Sequence changes in a minibinder designed against a Parvarchaeum response regulator receiver protein

The target was a response regulator receiver protein from Parvarchaeum.

Target sequence: MRNTDITAEPGKEFVFRLKDGKEVGRAGTLNGFESLIRTLPSDSLEFHNNGKHFSAWLRYLKQDKIANAFDRIDSKGELLRKDLLNAIKLNKL

Starting binder sequence: MKEALRFMFKFLADLDLDEEQEEELRKIKDEFEEYLEKDGGEDADNKFSEFEVQMMQLAREAGVDEAEIDKMVDKMEKMIEEAKKKQ

Co-folded model of the target and the binder:
């Protein structure tokens, strides 16, 4: 298999939350992270993108290309979801 | 990635851009050429991912509908995959 799923250390998973702090998902791998971006509420995506939480975690995983793309994305709602997913698709190692 | 970005430049250049949009495209292109001259490694690649986002946003501002943006992204993905096979 030419691709292996990039995996966070135990305890270093990305925790998707709503603005009030409620956990709505948890990803331990880059593929899992992408899957949750596809399905979770856009409010959670906006919360995390506005706080640069996604790009920080991606840099922890050494995914600097994706992180830099995410930092430039300022769209909202379903356009945000689409832009985040396209950035992952075009910049995966 | 370089080939995918060159495709995006061609795509945008064929659009009916207004003067502000043409100036924005020119600035992105000038910066891209600057990074190409540096024979950049990982830093250039990281900057190229930012150019991808900027040019998609420009296409949207120029009135390209999302279905056409989807087609552009699909072509870029194929170009990137083909470039990886040469490495």

All structures and effects on binding described here came from computation rather than experiment.

In round 1, the binder changes Ala13→Ser and Asp65→Ser left predicted binding essentially unchanged. Position 13, in helix 1, and position 65, in a loop, made no lasting contact with the target before or after. The starting sequence remained the working design.

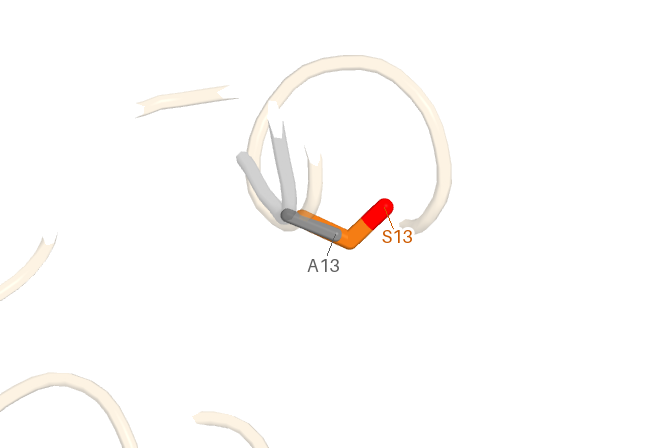
Binder change Ala13→Ser, with the old side chain gray and the new one orange; target residues, blue in close-ups, are too distant to appear here. Only one of the repeated predictions is pictured each time, with dashes for its possible hydrogen bonds; the text follows the consensus of the predictions, so the two can differ.

Round 2 combined Asn46→Tyr, Glu52→Trp and Arg60→Glu in helix 3 with Glu77→Gln in helix 4, and gave a large predicted loss. The variant could not be placed reliably on the target. Binder Arg60 had formed a salt bridge with target Asp83, which a glutamate would probably repel. The bulky rings may also have fitted poorly where binder Asn46 had met target Asp64 and binder Glu52 had met target Leu90 and Asn91.

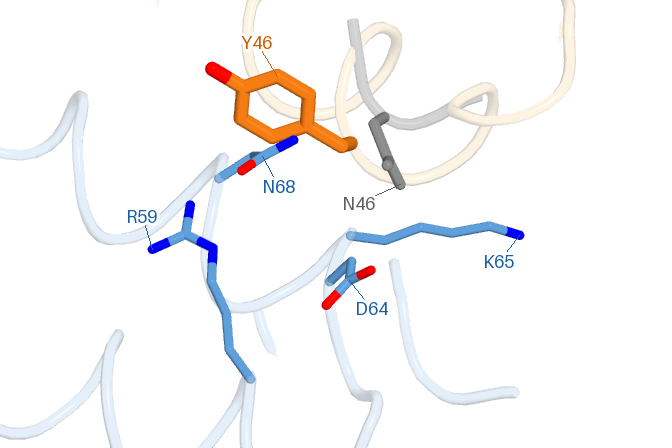
Asn46→Tyr, overlaid on the working design's pose, with target Asp64, Lys65 and Asn68.

With Glu52→Asp, Arg60→Glu, Glu66→Leu and Glu77→Leu, round 3 came out far behind in the prediction. No dependable bound structure emerged. Besides reversing the charge at position 60, it removed the carboxylate of binder Glu66, in helix 4, which had paired with target Lys82.

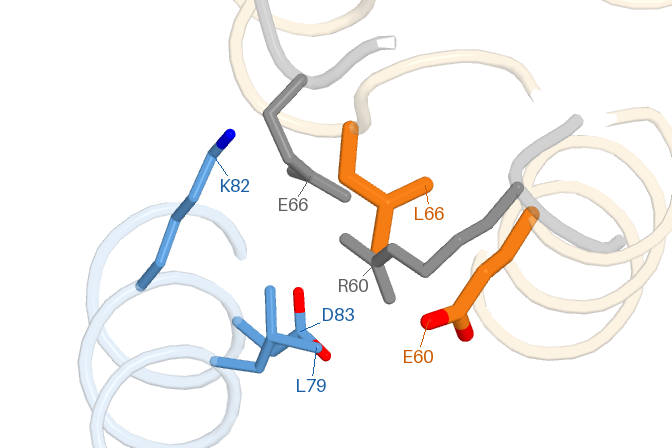
Arg60→Glu and Glu66→Leu, overlaid on the working design's pose, with target Leu79, Lys82 and Asp83.

Round 4 introduced Met1→Asp, Ser49→Tyr, Arg60→Lys and Asp70→Gln, and predicted binding was greatly reduced. The binder's placement was again uncertain. Lysine preserved the charge at position 60, but glutamine could not reproduce the salt bridge from binder Asp70 to target Lys82, and tyrosine may have been too large for position 49, against target Lys65.

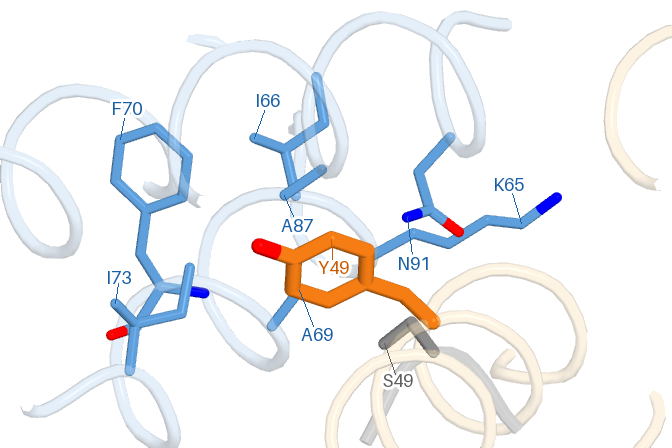
Ser49→Tyr, overlaid on the working design's pose, with target Lys65, Ala69 and Asn91.

Arg60→Met and Glu66→Thr produced a large predicted loss in round 5. Both original residues had rested against target Leu79 while pairing with target Asp83 and Lys82, respectively. The new contacts could not be established, but the result suggested that at least one of these charged side chains mattered.

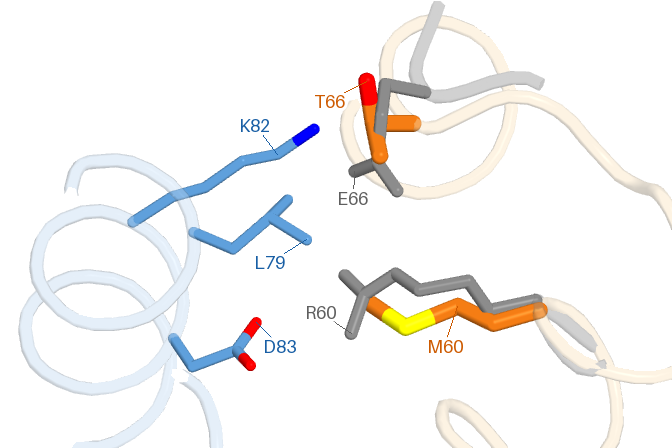
Arg60→Met and Glu66→Thr, overlaid on the working design's pose, with target Leu79, Lys82 and Asp83.

In round 6, Asp18→Thr and Ser49→Ala improved predicted binding, and the variant became the working design. Binder Ala49, in helix 3, still lay against target Lys65 but lacked the serine's hydrogen bond to that residue's backbone. Binder Asp45 also lost its salt bridge to the same lysine. Loop position 18 stayed clear of the target, so the contacts did not explain the gain; alanine's greater preference for helices may have contributed.

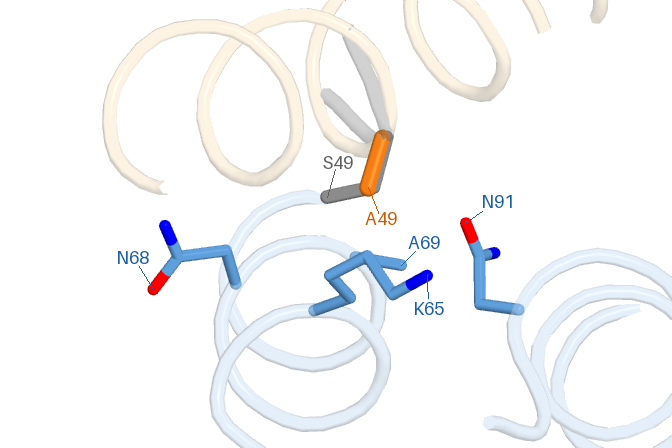
Ser49→Ala, with target Lys65, Asn68, Ala69 and Asn91.

Round 7, comprising Asn46→Leu, Glu50→Pro, Glu52→Ser and Glu77→Ala, came out behind in the prediction. Binder Pro50 still touched target Asn68 and Arg72, but without the glutamate's hydrogen bond to the former or salt bridge to the latter. The short Ser52 only grazed target Leu90 and Asn91. Either change could have been costly, whereas binder Leu46 and Ala77 stayed in contact with target Asp64 and Lys89, respectively.

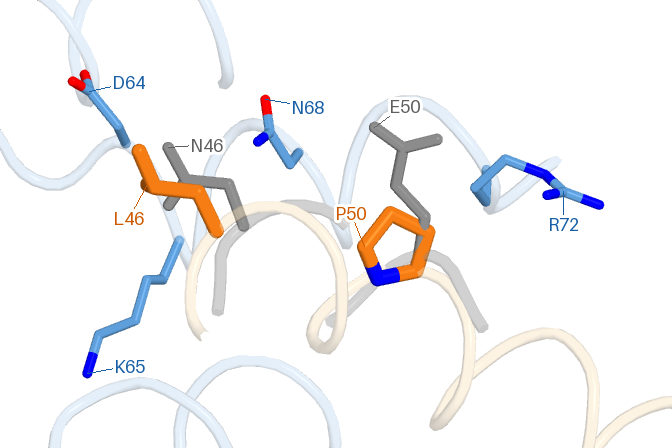
Asn46→Leu and Glu50→Pro, with target Asp64, Lys65, Asn68 and Arg72.

The changes of round 8 were Asp45→Pro, Asn46→Arg, Lys47→Gln and Gln57→Asp, all in helix 3, and they sharply reduced predicted binding. With no trustworthy model of the complex, the cause remained open. Proline may have disturbed the helix beside target Lys65, and the new Asp57 would have brought a like charge near target Asp74.

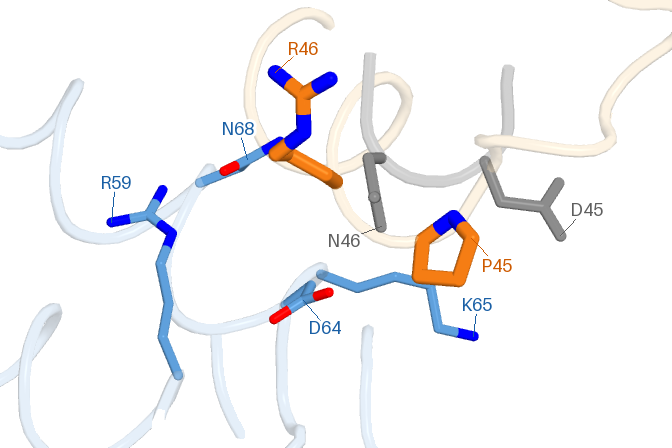
Asp45→Pro and Asn46→Arg, overlaid on the working design's pose, with target Asp64, Lys65 and Asn68.

Round 9 paired Asp14→Lys with Glu50→Pro, for a predicted loss. Position 14, in helix 1, lay outside the interface, making the proline the likelier cause. It again removed the polar bonds to target Asn68 and Arg72 and, having no backbone amide hydrogen, may have weakened helix 3.

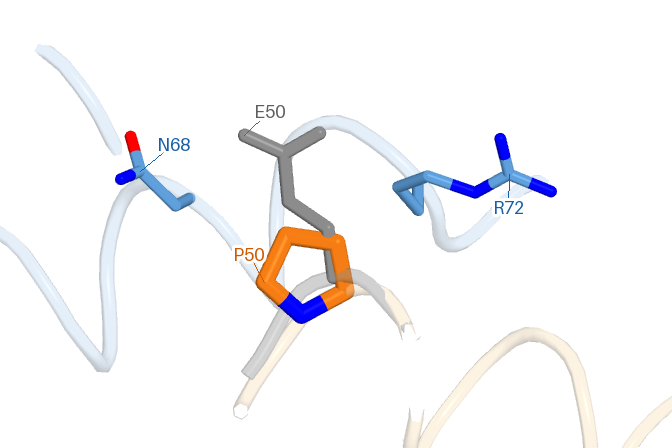
Glu50→Pro, with target Asn68 and Arg72.

In round 10, Phe9→Ile and Glu50→Pro reduced predicted binding. Neither side chain at position 9, in helix 1, engaged the target, although an effect on the binder's fold was possible. Pro50 gave up the same polar bonds as before, and nearby binder Asn46 lost its hydrogen bond to the backbone of target Lys65.

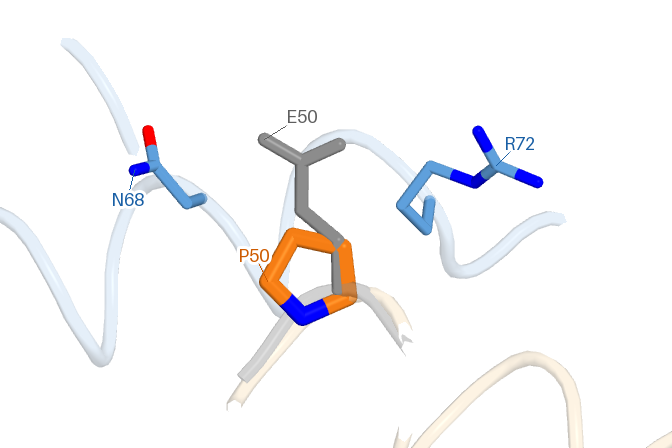
Glu50→Pro, beside target Asn68 and Arg72.

Round 11 brought together Lys27→Arg, Gln54→Glu, Glu61→Arg and Glu77→Leu and yielded a predicted gain, so all four entered the working design. Binder Gln54 had simply lain against target Arg72; Glu54 added a salt bridge to it, while binder Glu50 lost its own. Leu77 kept the contact with target Lys89 and also reached target Leu90, a suitable partner for a nonpolar side chain. Elsewhere, binder Gln57 gained a hydrogen bond to the backbone of target Asp74, binder Val73 left target Leu90, and binder Asp74 lost its salt bridge to target Lys89. Positions 27 and 61 made no persistent contact, so Glu54 and Leu77 were the more plausible contributors, though neither was tested alone.

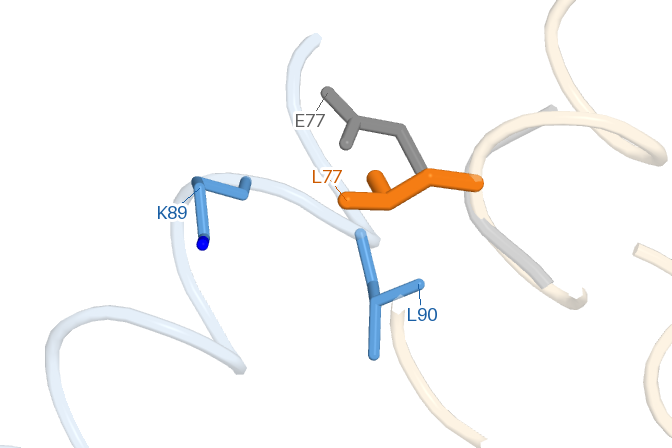
Glu77→Leu, with target Lys89 and Leu90.

Asp45→Glu and Glu50→Pro put round 12 behind the new working design in the prediction. Binder Glu45 gained a salt bridge to target Lys65, but Pro50 lost the hydrogen bond to target Asn68. Since Glu50 no longer had a salt bridge to lose, that hydrogen bond or strain in the helix better accounted for the recurring losses with proline.

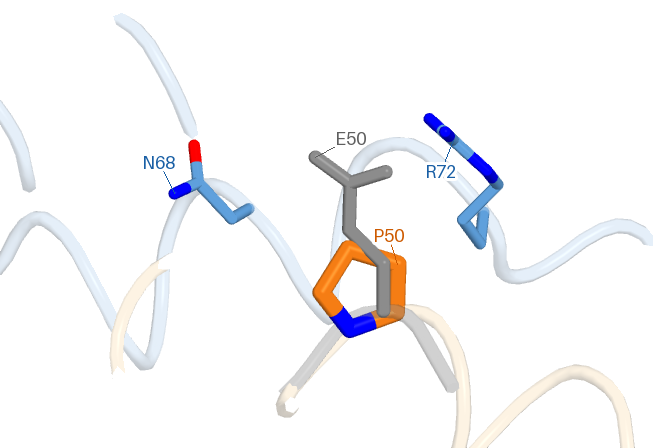
Glu50→Pro, shown with target Asn68 and Arg72.

Round 13 tested Ala49→Leu, Glu52→Gln, Val53→Asp and Arg60→Tyr, and the predicted loss was large. No clear binding arrangement was found. Binder Val53 had nestled against target Ala69, Arg72 and Ile73, a partly nonpolar patch where burying aspartate would probably be costly. Tyrosine at position 60 also lacked the charge to pair with target Asp83.

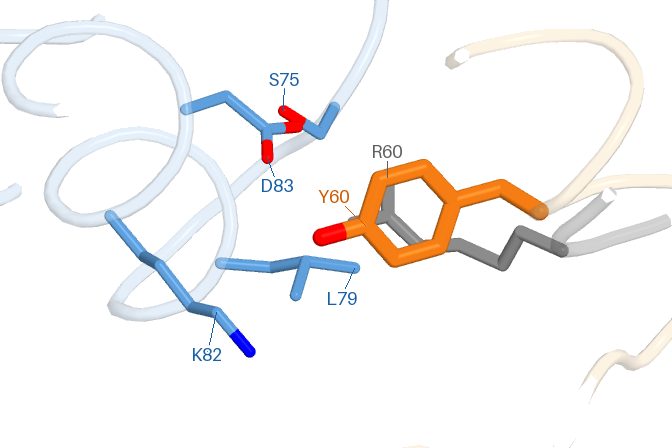
Arg60→Tyr, overlaid on the working design's pose, with target Leu79, Lys82 and Asp83.

In round 14, Asn46→Met, Gln57→His, Arg60→Gln and Glu66→Lys greatly reduced predicted binding. The complex could not be modelled reliably. Binder Lys66 would have faced a like charge in target Lys82, Gln60 could form no salt bridge, and histidine may not have matched the hydrogen bonds from binder Gln57 to the backbone of target Arg72 and Asp74.

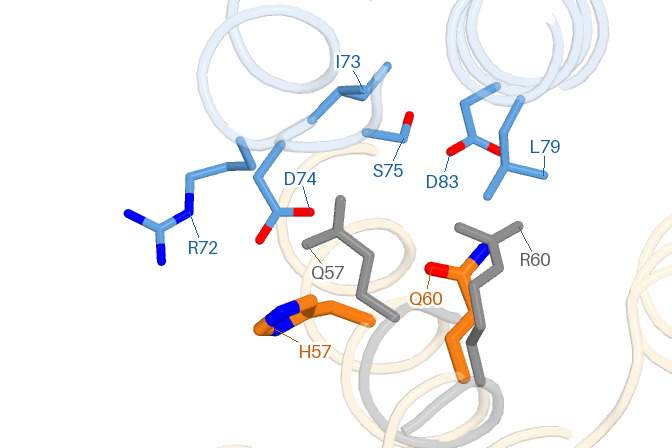
Gln57→His and Arg60→Gln, overlaid on the working design's pose, with target Arg72, Asp74, Leu79 and Asp83.

Round 15, with Asn46→His, Glu52→Ile, Glu66→Arg and Ile80→Val, fell far behind in the prediction. The binder's position was unresolved even though Arg60 was retained. Repulsion between binder Arg66 and target Lys82 was one possible cause; another was the inability of Ile52 to supply the glutamate's hydrogen bond to target Asn91.

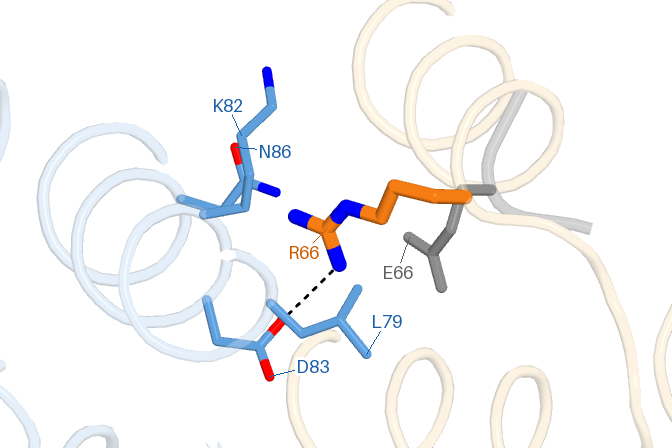
Glu66→Arg, with target Leu79, Lys82, Asp83 and Asn86.

Asn46→Leu, Glu52→Ser, Gln57→Ser and Leu77→Glu led to a predicted loss in round 16. Both serines dropped out of steady contact, apparently too short to maintain the hydrogen bonds of their predecessors. The restored Glu77 touched target Lys89 but not Leu90. Salt bridges returned from binder Glu50 to target Arg72 and from binder Asp74 to target Lys89, without making up the difference.

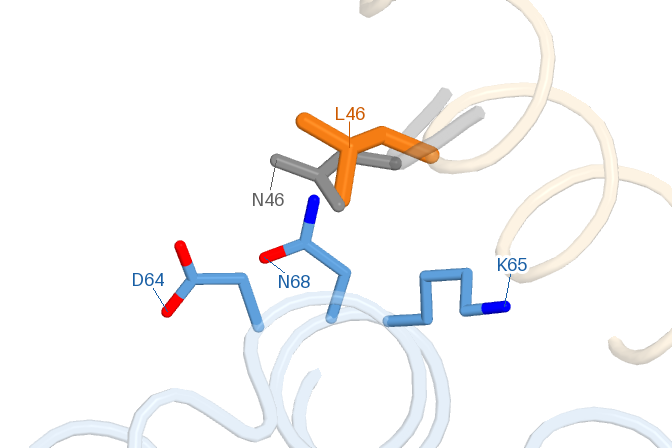
Asn46→Leu, with target Asp64, Lys65 and Asn68.

In round 17, Leu15→Val and Asn46→Leu came out about level in the prediction and were not carried forward. Loop position 15 remained outside the interface. Leu46 stayed against target Asp64 and exchanged a hydrogen bond to the backbone of target Lys65 for packing against that residue. This tolerance suggested that the losses in rounds 7 and 16 arose from other changes.

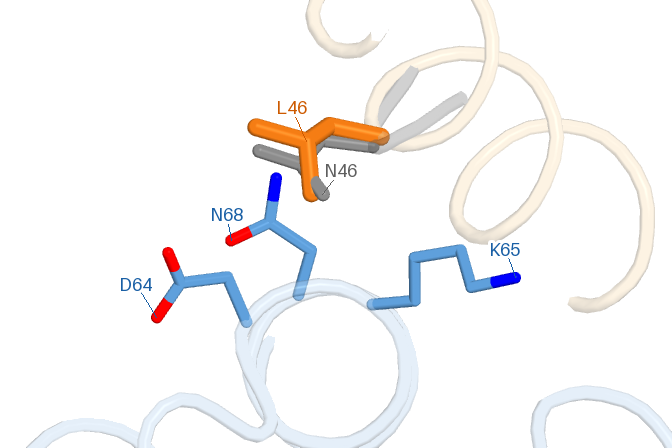
Asn46→Leu, beside target Asp64, Lys65 and Asn68.

Round 18 applied Glu50→Asp, Glu52→Gln, Glu54→Ala and Leu77→Phe, and predicted binding was much reduced. Binder Asp50 formed a salt bridge with target Arg72 but no longer reached target Asn68, and Gln52 stayed on target Leu90 without bonding to target Asn91. Ala54 lost hold of target Arg72, while Phe77 met only target Lys89. The loss may have reflected these several deficits together.

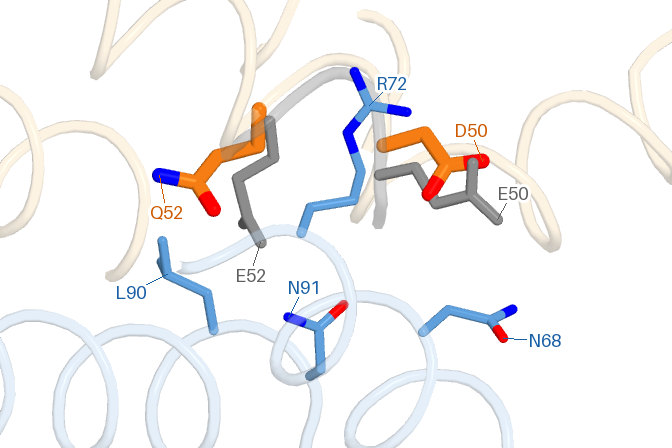
Glu50→Asp and Glu52→Gln, with target Asn68, Arg72, Leu90 and Asn91.

The best design overall was that of round 11, which came out far ahead of the starting binder in the prediction and had a confidently modelled interface. It carried Asp18→Thr, Lys27→Arg, Ser49→Ala, Gln54→Glu, Glu61→Arg and Glu77→Leu.

Final binder sequence: MKEALRFMFKFLADLDLTEEQEEELRRIKDEFEEYLEKDGGEDADNKFAEFEVEMMQLARRAGVDEAEIDKMVDKMLKMIEEAKKKQ

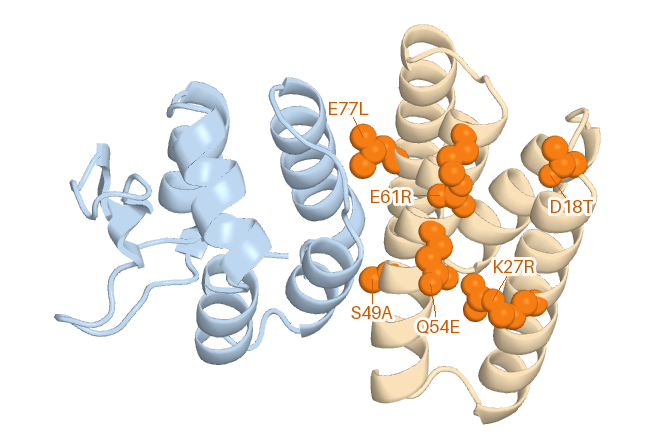
The final complex, with the target pale blue, the binder pale orange and side chains that differ from the start as orange spheres.

Taken together, the predictions favored a binder whose helices 3 and 4 complemented the target's charges: Arg60 opposite target Asp83, Glu66 and Asp70 opposite target Lys82, and Glu54 opposite target Arg72. They favored polar side chains long enough to form hydrogen bonds, with Glu50 reaching target Asn68, Glu52 reaching target Asn91 and Gln57 reaching the target backbone. Nonpolar binder residues completed the interface, with a small Ala49 against target Lys65, Val53 against target Ala69 and Ile73, and Met76 and Leu77 against target Leu90. Binder position 46 accepted either asparagine or leucine.

The clearest things to avoid, according to the predictions, were proline in helix 3 and replacement of binder Arg60 or Glu66. Bulk at position 49, charge at 53 and shortened side chains at 52, 54 or 57 also accompanied predicted losses. Because every round combined changes, these preferences remained inferences rather than isolated effects.